The target was a DUF4259 domain-containing protein from Oxalobacteraceae.

Target sequence: MRKPIILLALLFFSKLTWAGAWGANAFENDDALDWLSVCTKVQGSDAVSDALNAVLKSEFVEVDVGAAGIAAAEIVAAKRGQPSSELPEDARTCIARLHKVESLAARARTVVQKVMNPKTSELAAEWANNGSKAWQASLADLAKRLAR

Starting antibody Fv, numbered sequentially along each chain: VH: DVQLQESGPSLVKPSQTLSLTCSVTGDSITSNSWSWIRKFPGNRLEYMGFVSPQGSTRYNPSLKSRISITRDTSKNQYYLDLNSVTTEDTATYYCANRAGSYWGQGTLVTVSA VL: DIVLTQSPATLSVTPGNSVSLSCRASQSVFGFNHWYQQKSHESPRLLIKYSSIKNSGIPSRFSGSGSGTDFTLSINSVETEDFGMYFCQQSLRRPHTFGGGTKLEIK

All structures and effects described here came from computation, and none was measured experimentally.

The first step made heavy-chain S31P + heavy-chain P53N + light-chain F30V in the starting design, which served as the reference until a better one replaced it. Heavy-chain S31 had no stable contact, heavy-chain P53 lay against target W18, and light-chain F30 covered target D50, N53, A54 and K57. The result was a large predicted loss, and the variant could not be placed reliably. Valine may have been too small for the phenylalanine's patch, although either heavy-chain substitution could also have contributed.

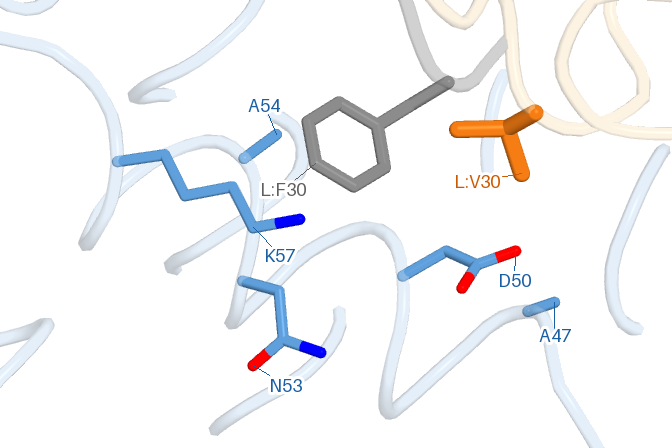
Light-chain F30V near target D50, N53, A54 and K57, with the old side chain in gray, the new one in orange and target residues in blue. Here and below, any dashes link polar atoms that lie close in one sampled model; a bond that most other predictions lack is treated as absent in the text.

Heavy-chain S52N + P53E came next, replacing a serine hydrogen-bonded to target E126 and the proline beside target W18. A large predicted loss followed. The asparagine kept the hydrogen bond, while the glutamate met target T17, W18 and A19 and bonded to the backbone of the last two. These contacts looked reasonable and did not explain the result.

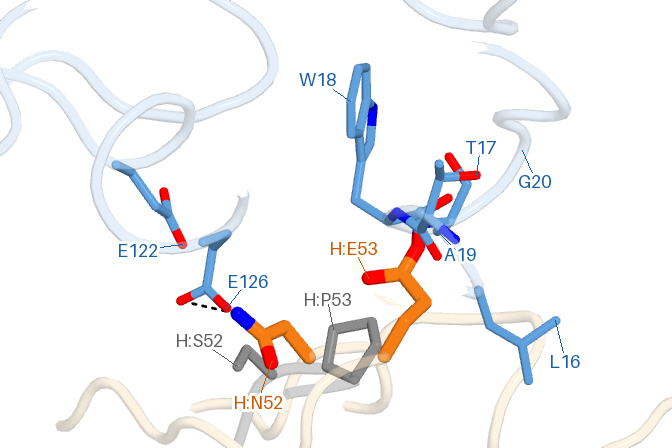
Heavy-chain S52N + P53E with target T17, W18, A19 and E126.

In heavy-chain N32E + light-chain I53L, the asparagine had no lasting contact and the isoleucine rested on target S37 and V38. This step brought a predicted gain, and both substitutions entered the reference. The glutamate only grazed target A19, and the leucine lay against target D34 and S37. Leucine's different branching may have suited this helix surface, but the contributions of the two substitutions were not separated.

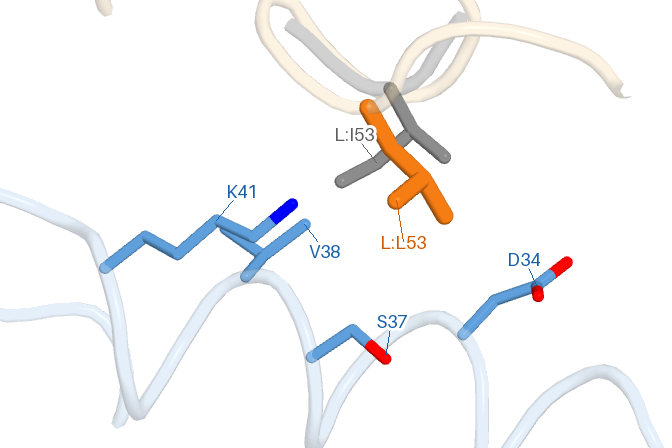
Light-chain I53L beside target D34, S37, V38 and K41.

Light-chain F30Y + G31I altered the ring covering target D50, N53, A54 and K57, together with a neighboring glycine that made no persistent contact. The prediction was essentially unchanged, and the reference stayed. The tyrosine held the same patch except for K57, and the isoleucine reached target V38. Hydrogen bonds formed from heavy-chain S31 to target A19, light-chain Y50 to target D31 and light-chain S91 to target D64, while that from light-chain S67 to target D50 disappeared. The additions and losses may have offset each other.

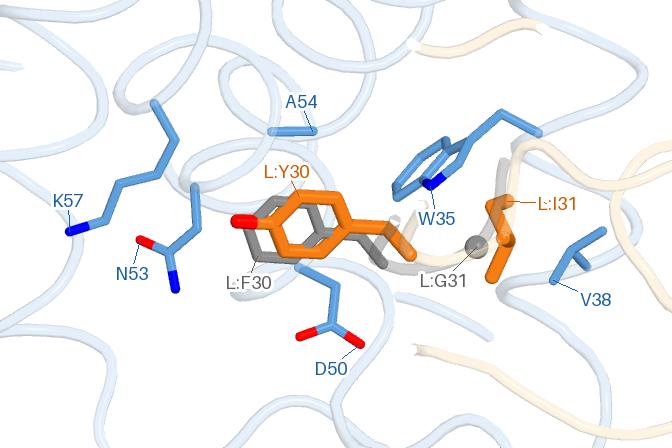
Light-chain F30Y + G31I with target V38, D50, N53, A54 and K57.

The next step combined heavy-chain S52N + heavy-chain P53E + light-chain F30Y. The original residues touched target E126, W18 and the D50–K57 patch, respectively. The combination gave a large predicted loss, with no dependable model of the complex. The heavy-chain pair had already fared poorly, and the tyrosine did not rescue it.

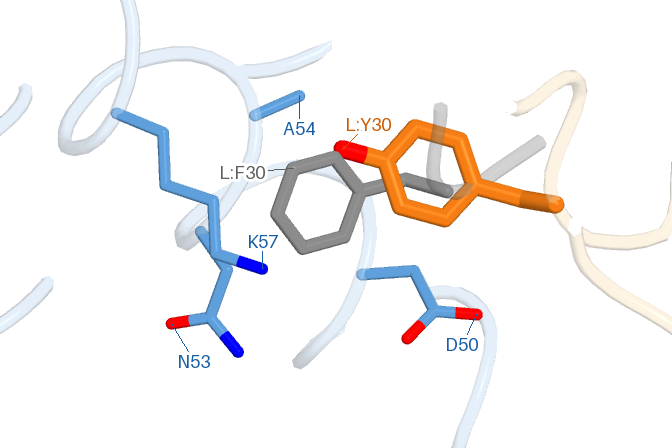
Light-chain F30Y and target D50, N53, A54 and K57.

Heavy-chain P53E + light-chain F30Y changed the proline at target W18 and the phenylalanine on the D50–K57 patch, leaving heavy-chain S52 in place. Here too the predicted loss was large. The glutamate touched target W18 and A19 and bonded to the backbone of A19 and G20, and heavy-chain S56 gained a hydrogen bond to target E126. However, the tyrosine no longer reached target D50, and light-chain Y50 lost its close fit against target D64. A poorer seating of the light chain may have outweighed the new bonds.

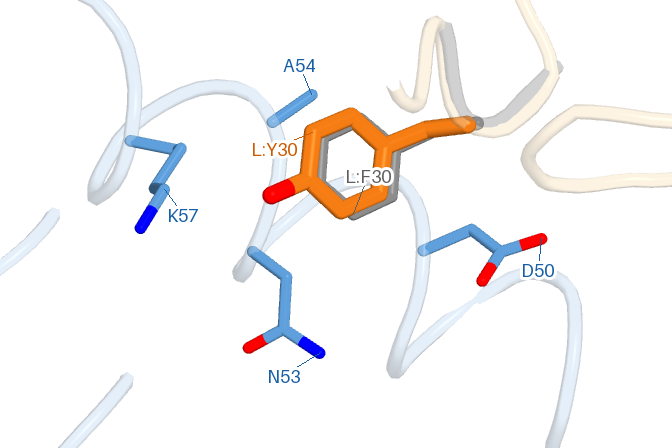
Light-chain F30Y shown against target D50, N53, A54 and K57.

Heavy-chain R58Y + light-chain F30V replaced an arginine lying along target F60 and the ring spanning target D50 to K57. The outcome was a large predicted loss. The tyrosine found no stable partner, the valine touched only target D50, and the antibody shifted. Light-chain F32 left target A54, light-chain L53 left target S37, and light-chain Y50 lost its hydrogen bond to target D64. These wider changes suggested that one or both of the replaced residues helped to position the antibody.

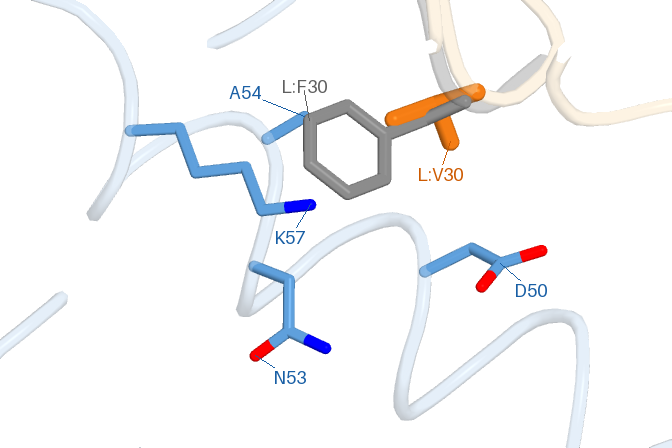
Light-chain F30V alongside target D50, N53, A54 and K57.

In heavy-chain E32G + light-chain F32D, the glutamate had only brushed target A19, whereas the phenylalanine sat against target A54, D64 and V65. This pair produced a large predicted loss and left the binding arrangement uncertain. Aspartate would have removed nonpolar cover from A54 and V65 and put a negative charge near D64, making it the likelier cause, though it was not tested alone.

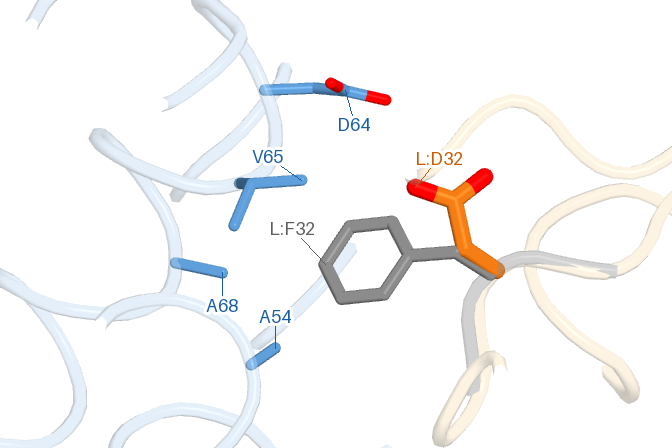
Light-chain F32D overlaid on the reference pose, with target A54, D64, V65 and A68.

Light-chain F30N + Y50L exchanged the ring on the target's D50–K57 patch and a tyrosine that contacted target D34 and D64, hydrogen-bonding to the latter. The predicted loss was large, and no credible placement emerged. Asparagine offered much less surface than phenylalanine, and leucine had no hydroxyl to offer D64, so either could have weakened the modelled interface.

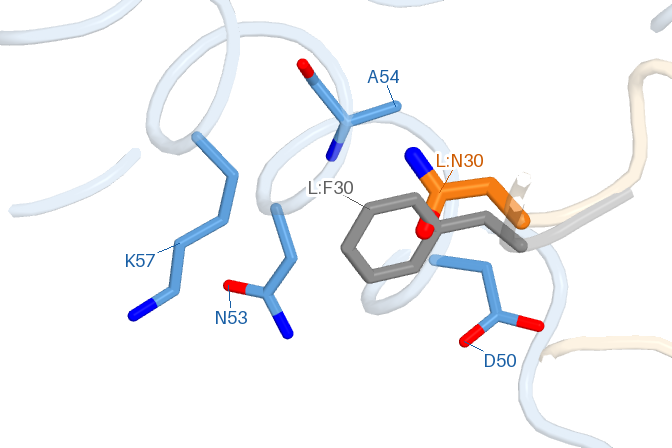
Light-chain F30N overlaid on the reference pose, with target D50, N53, A54 and K57.

Heavy-chain S52N + light-chain F30Y + light-chain S91T followed. Heavy-chain S52 bonded to target E126, light-chain F30 covered its usual patch, and light-chain S91 lay at the fringe of target E62, D64 and V65. The step ended in a large predicted loss. Each new residue kept its predecessor's partners, but light-chain Y50 gave up both its hydrogen bond and its close contact with target D64, bonding instead to target D31. That separation from D64 was a plausible cause, although it could not be traced to one substitution.

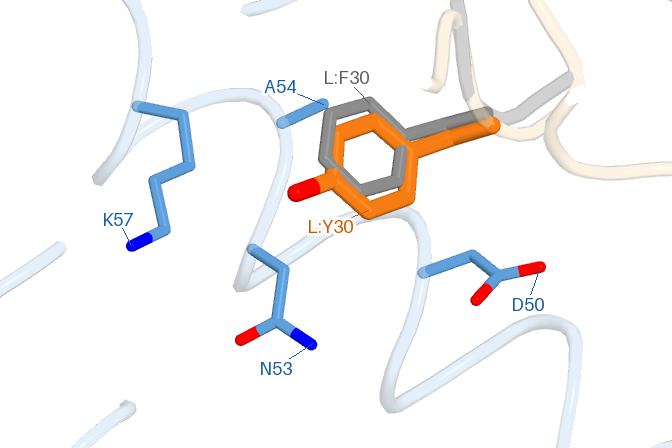
Light-chain F30Y next to target D50, N53, A54 and K57.

Light-chain S91N + L92R changed adjacent residues in the third binding loop, the serine skirting target E62, D64 and V65 and the leucine touching target A54. A large loss was predicted, with the complex too uncertain for contacts to be assigned. Arginine may have been ill suited to a small nonpolar spot near target K57, or asparagine may have crowded the loop.

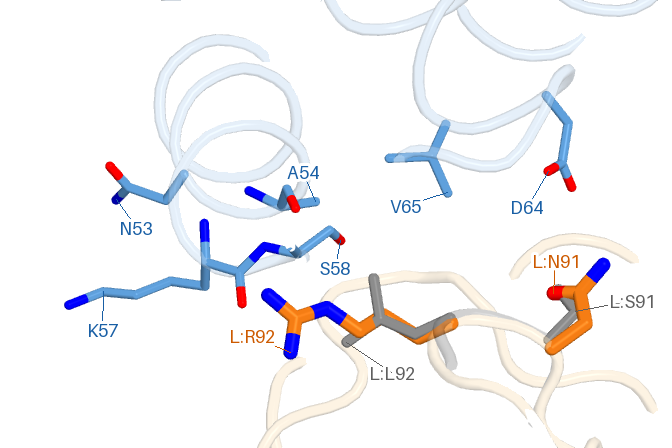
Light-chain S91N + L92R overlaid on the reference pose, with target A54, K57, D64 and V65.

Heavy-chain S28Q + S56N involved one serine without regular target contact and another just within reach of target E126. Neither a gain nor a loss was predicted, and the pair was not retained. The glutamine remained unengaged, while the asparagine hydrogen-bonded to E126. Another bond to this residue, already served by heavy-chain S52, apparently added little.

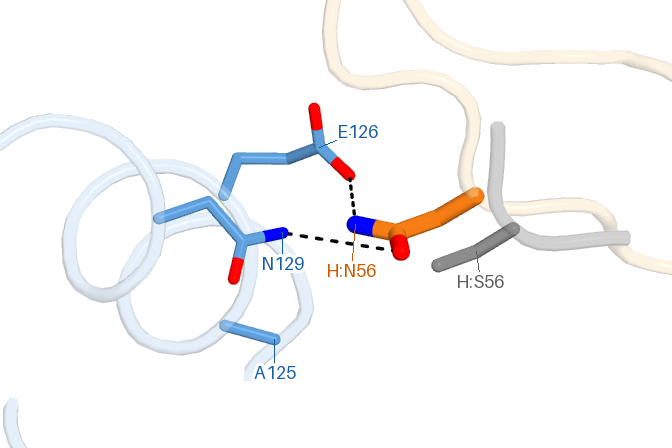
Heavy-chain S56N near target A125, E126 and N129.

Light-chain F30S + F32M replaced both phenylalanines of the first binding loop, which together covered the target's D50–K57 patch, D64 and V65. This caused a large predicted loss, and the antibody had no well-defined position. Methionine preserved nonpolar character but not a flat, rigid face, and serine preserved neither. The result fitted a need for aromatic bulk in this loop without showing which ring mattered more.

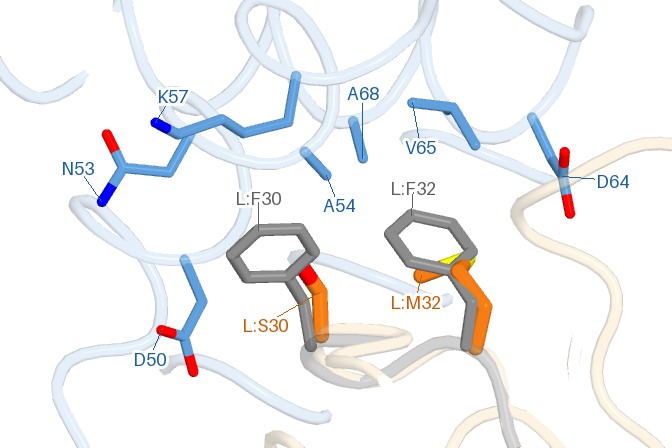
Light-chain F30S + F32M overlaid on the reference pose, with target D50, N53, A54, K57, D64 and V65.

The next combination was heavy-chain S52N + heavy-chain P53E + light-chain S52I. The heavy-chain residues contacted target E126 and W18, and the light-chain serine only skimmed target V38. A predicted gain resulted, and all three substitutions were carried into the reference. The asparagine bonded to E126, and the glutamate bonded to the backbone of target A19 despite lying near the like charge of E126. The isoleucine settled against target V38 and K41, as did neighboring light-chain L53, while light-chain R94 lost its salt bridge to target E62.

Nonpolar cover of the valine and the lysine's hydrocarbon stem probably helped. The heavy-chain pair had lost heavily in the starting design, which pointed to the isoleucine, but the background now also contained heavy-chain N32E + light-chain I53L, so its effect was not isolated.

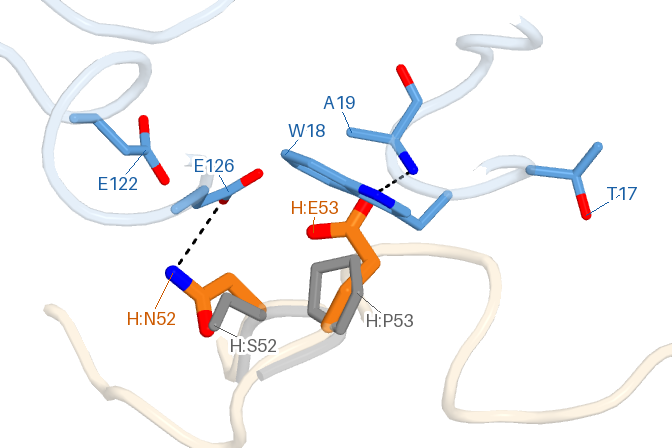
Heavy-chain S52N + P53E among target W18, A19, E122 and E126.

Heavy-chain R98K + light-chain Y50K + light-chain I52E altered the arginine salt-bridged to target E62 and E122, the tyrosine at target D34 and D64, and the isoleucine on target V38 and K41. The prediction was a large loss, without a trustworthy bound structure. The new charges looked complementary to the target, but lysine lacked arginine's broad bonding group and tyrosine's ring, and glutamate was a poor partner for V38. Charge matching apparently could not replace the original shapes.

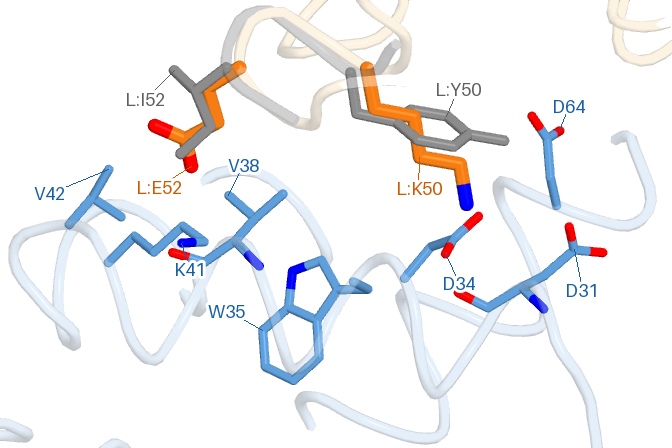
Light-chain Y50K + I52E overlaid on the reference pose, with target D34, V38, K41 and D64.

In heavy-chain S33W + light-chain S91T, the first serine had no consistent contact and the second lightly touched target E62 and D64. The pair registered a predicted loss. The tryptophan reached target V63, E122 and E126, while the threonine stayed marginal. Heavy-chain R58 and R98 gained salt bridges to target E122 and D31, respectively, and light-chain R94 met target E62. However, heavy-chain E53, Q54 and R58 lost close contact with target A19, E126 and F60, in that order. The bulky ring may have displaced about as much as it added, and the threonine may have carried its own cost.

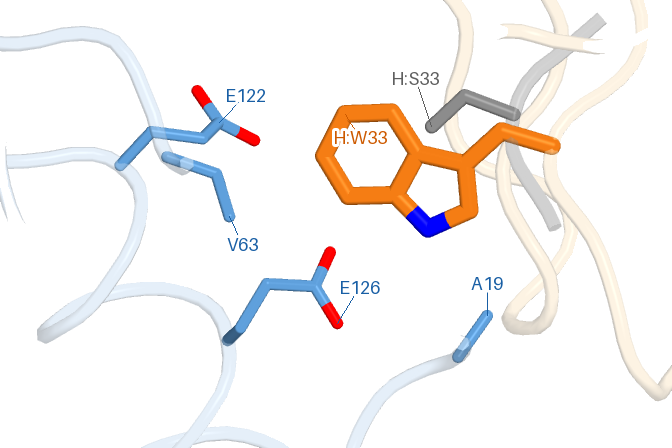
Heavy-chain S33W with target A19, V63, E122 and E126.

Heavy-chain S33W + light-chain L92Y changed the same unengaged serine and the leucine against target A54. This variant was predicted to be level with the reference and was not adopted. The tryptophan again met target V63, E122 and E126. The tyrosine lay on target A54 and V65 and hydrogen-bonded to S58 and the backbone of both A54 and S58. The new heavy-chain salt bridges recurred and light-chain K49 drew against target D34, but heavy-chain Q54 and R58 again lost their contacts with target E126 and F60, and heavy-chain R98 lost its bridge to target E62. The tyrosine may have compensated for the tryptophan, or omitting light-chain S91T may have been enough.

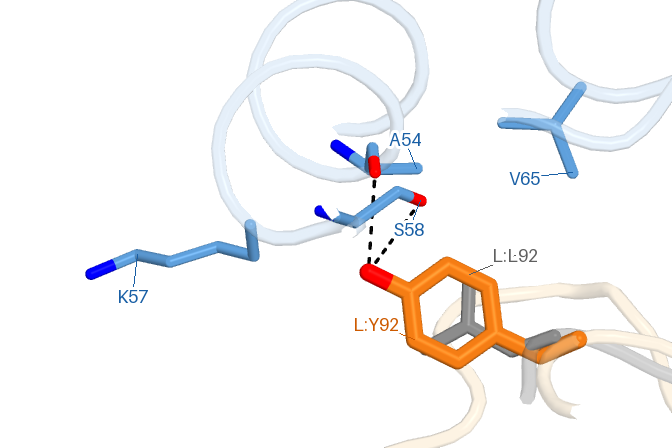
Light-chain L92Y beside target A54, K57, S58 and V65.

The best design overall carried heavy-chain N32E + S52N + P53E and light-chain S52I + I53L. It showed a predicted gain over the start and had a confidently modelled interface.

Final sequence: VH: DVQLQESGPSLVKPSQTLSLTCSVTGDSITSESWSWIRKFPGNRLEYMGFVNEQGSTRYNPSLKSRISITRDTSKNQYYLDLNSVTTEDTATYYCANRAGSYWGQGTLVTVSA VL: DIVLTQSPATLSVTPGNSVSLSCRASQSVFGFNHWYQQKSHESPRLLIKYSILKNSGIPSRFSGSGSGTDFTLSINSVETEDFGMYFCQQSLRRPHTFGGGTKLEIK

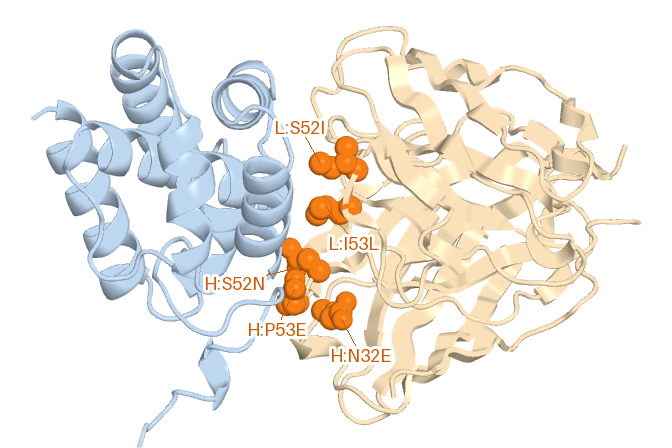
The final complex, with the target in pale blue, the antibody in pale orange and side chains that differ from the start as orange spheres.

Taken together, the predictions favored aromatic light-chain residues at the core of the interface: F30 on target D50, N53, A54 and K57, F32 on target A54, D64 and V65, and Y50 on target D34 and D64, with its hydrogen bond to D64 intact. They also favored branched nonpolar side chains at light-chain positions 52 and 53, covering the target helix from D34 to K41. Around these, the best design kept heavy-chain R98 paired with target E62 and E122, light-chain K49 with target D34, light-chain H96 with target E62, heavy-chain R58 against target F60 and light-chain L92 against target A54. A hydrogen-bonding residue at heavy-chain position 52 met target E126, although the N52 and E53 pair succeeded in only one background.

The predictions disfavored combinations that put smaller, polar or charged residues in place of the light-chain rings, or that enlarged light-chain S91. Even tyrosine at light-chain position 30 was at best part of a neutral pair, and extra hydrogen bonds or bulk brought no predicted gain when established contacts were displaced. Because every step changed several residues, these preferences remained inferences from combinations.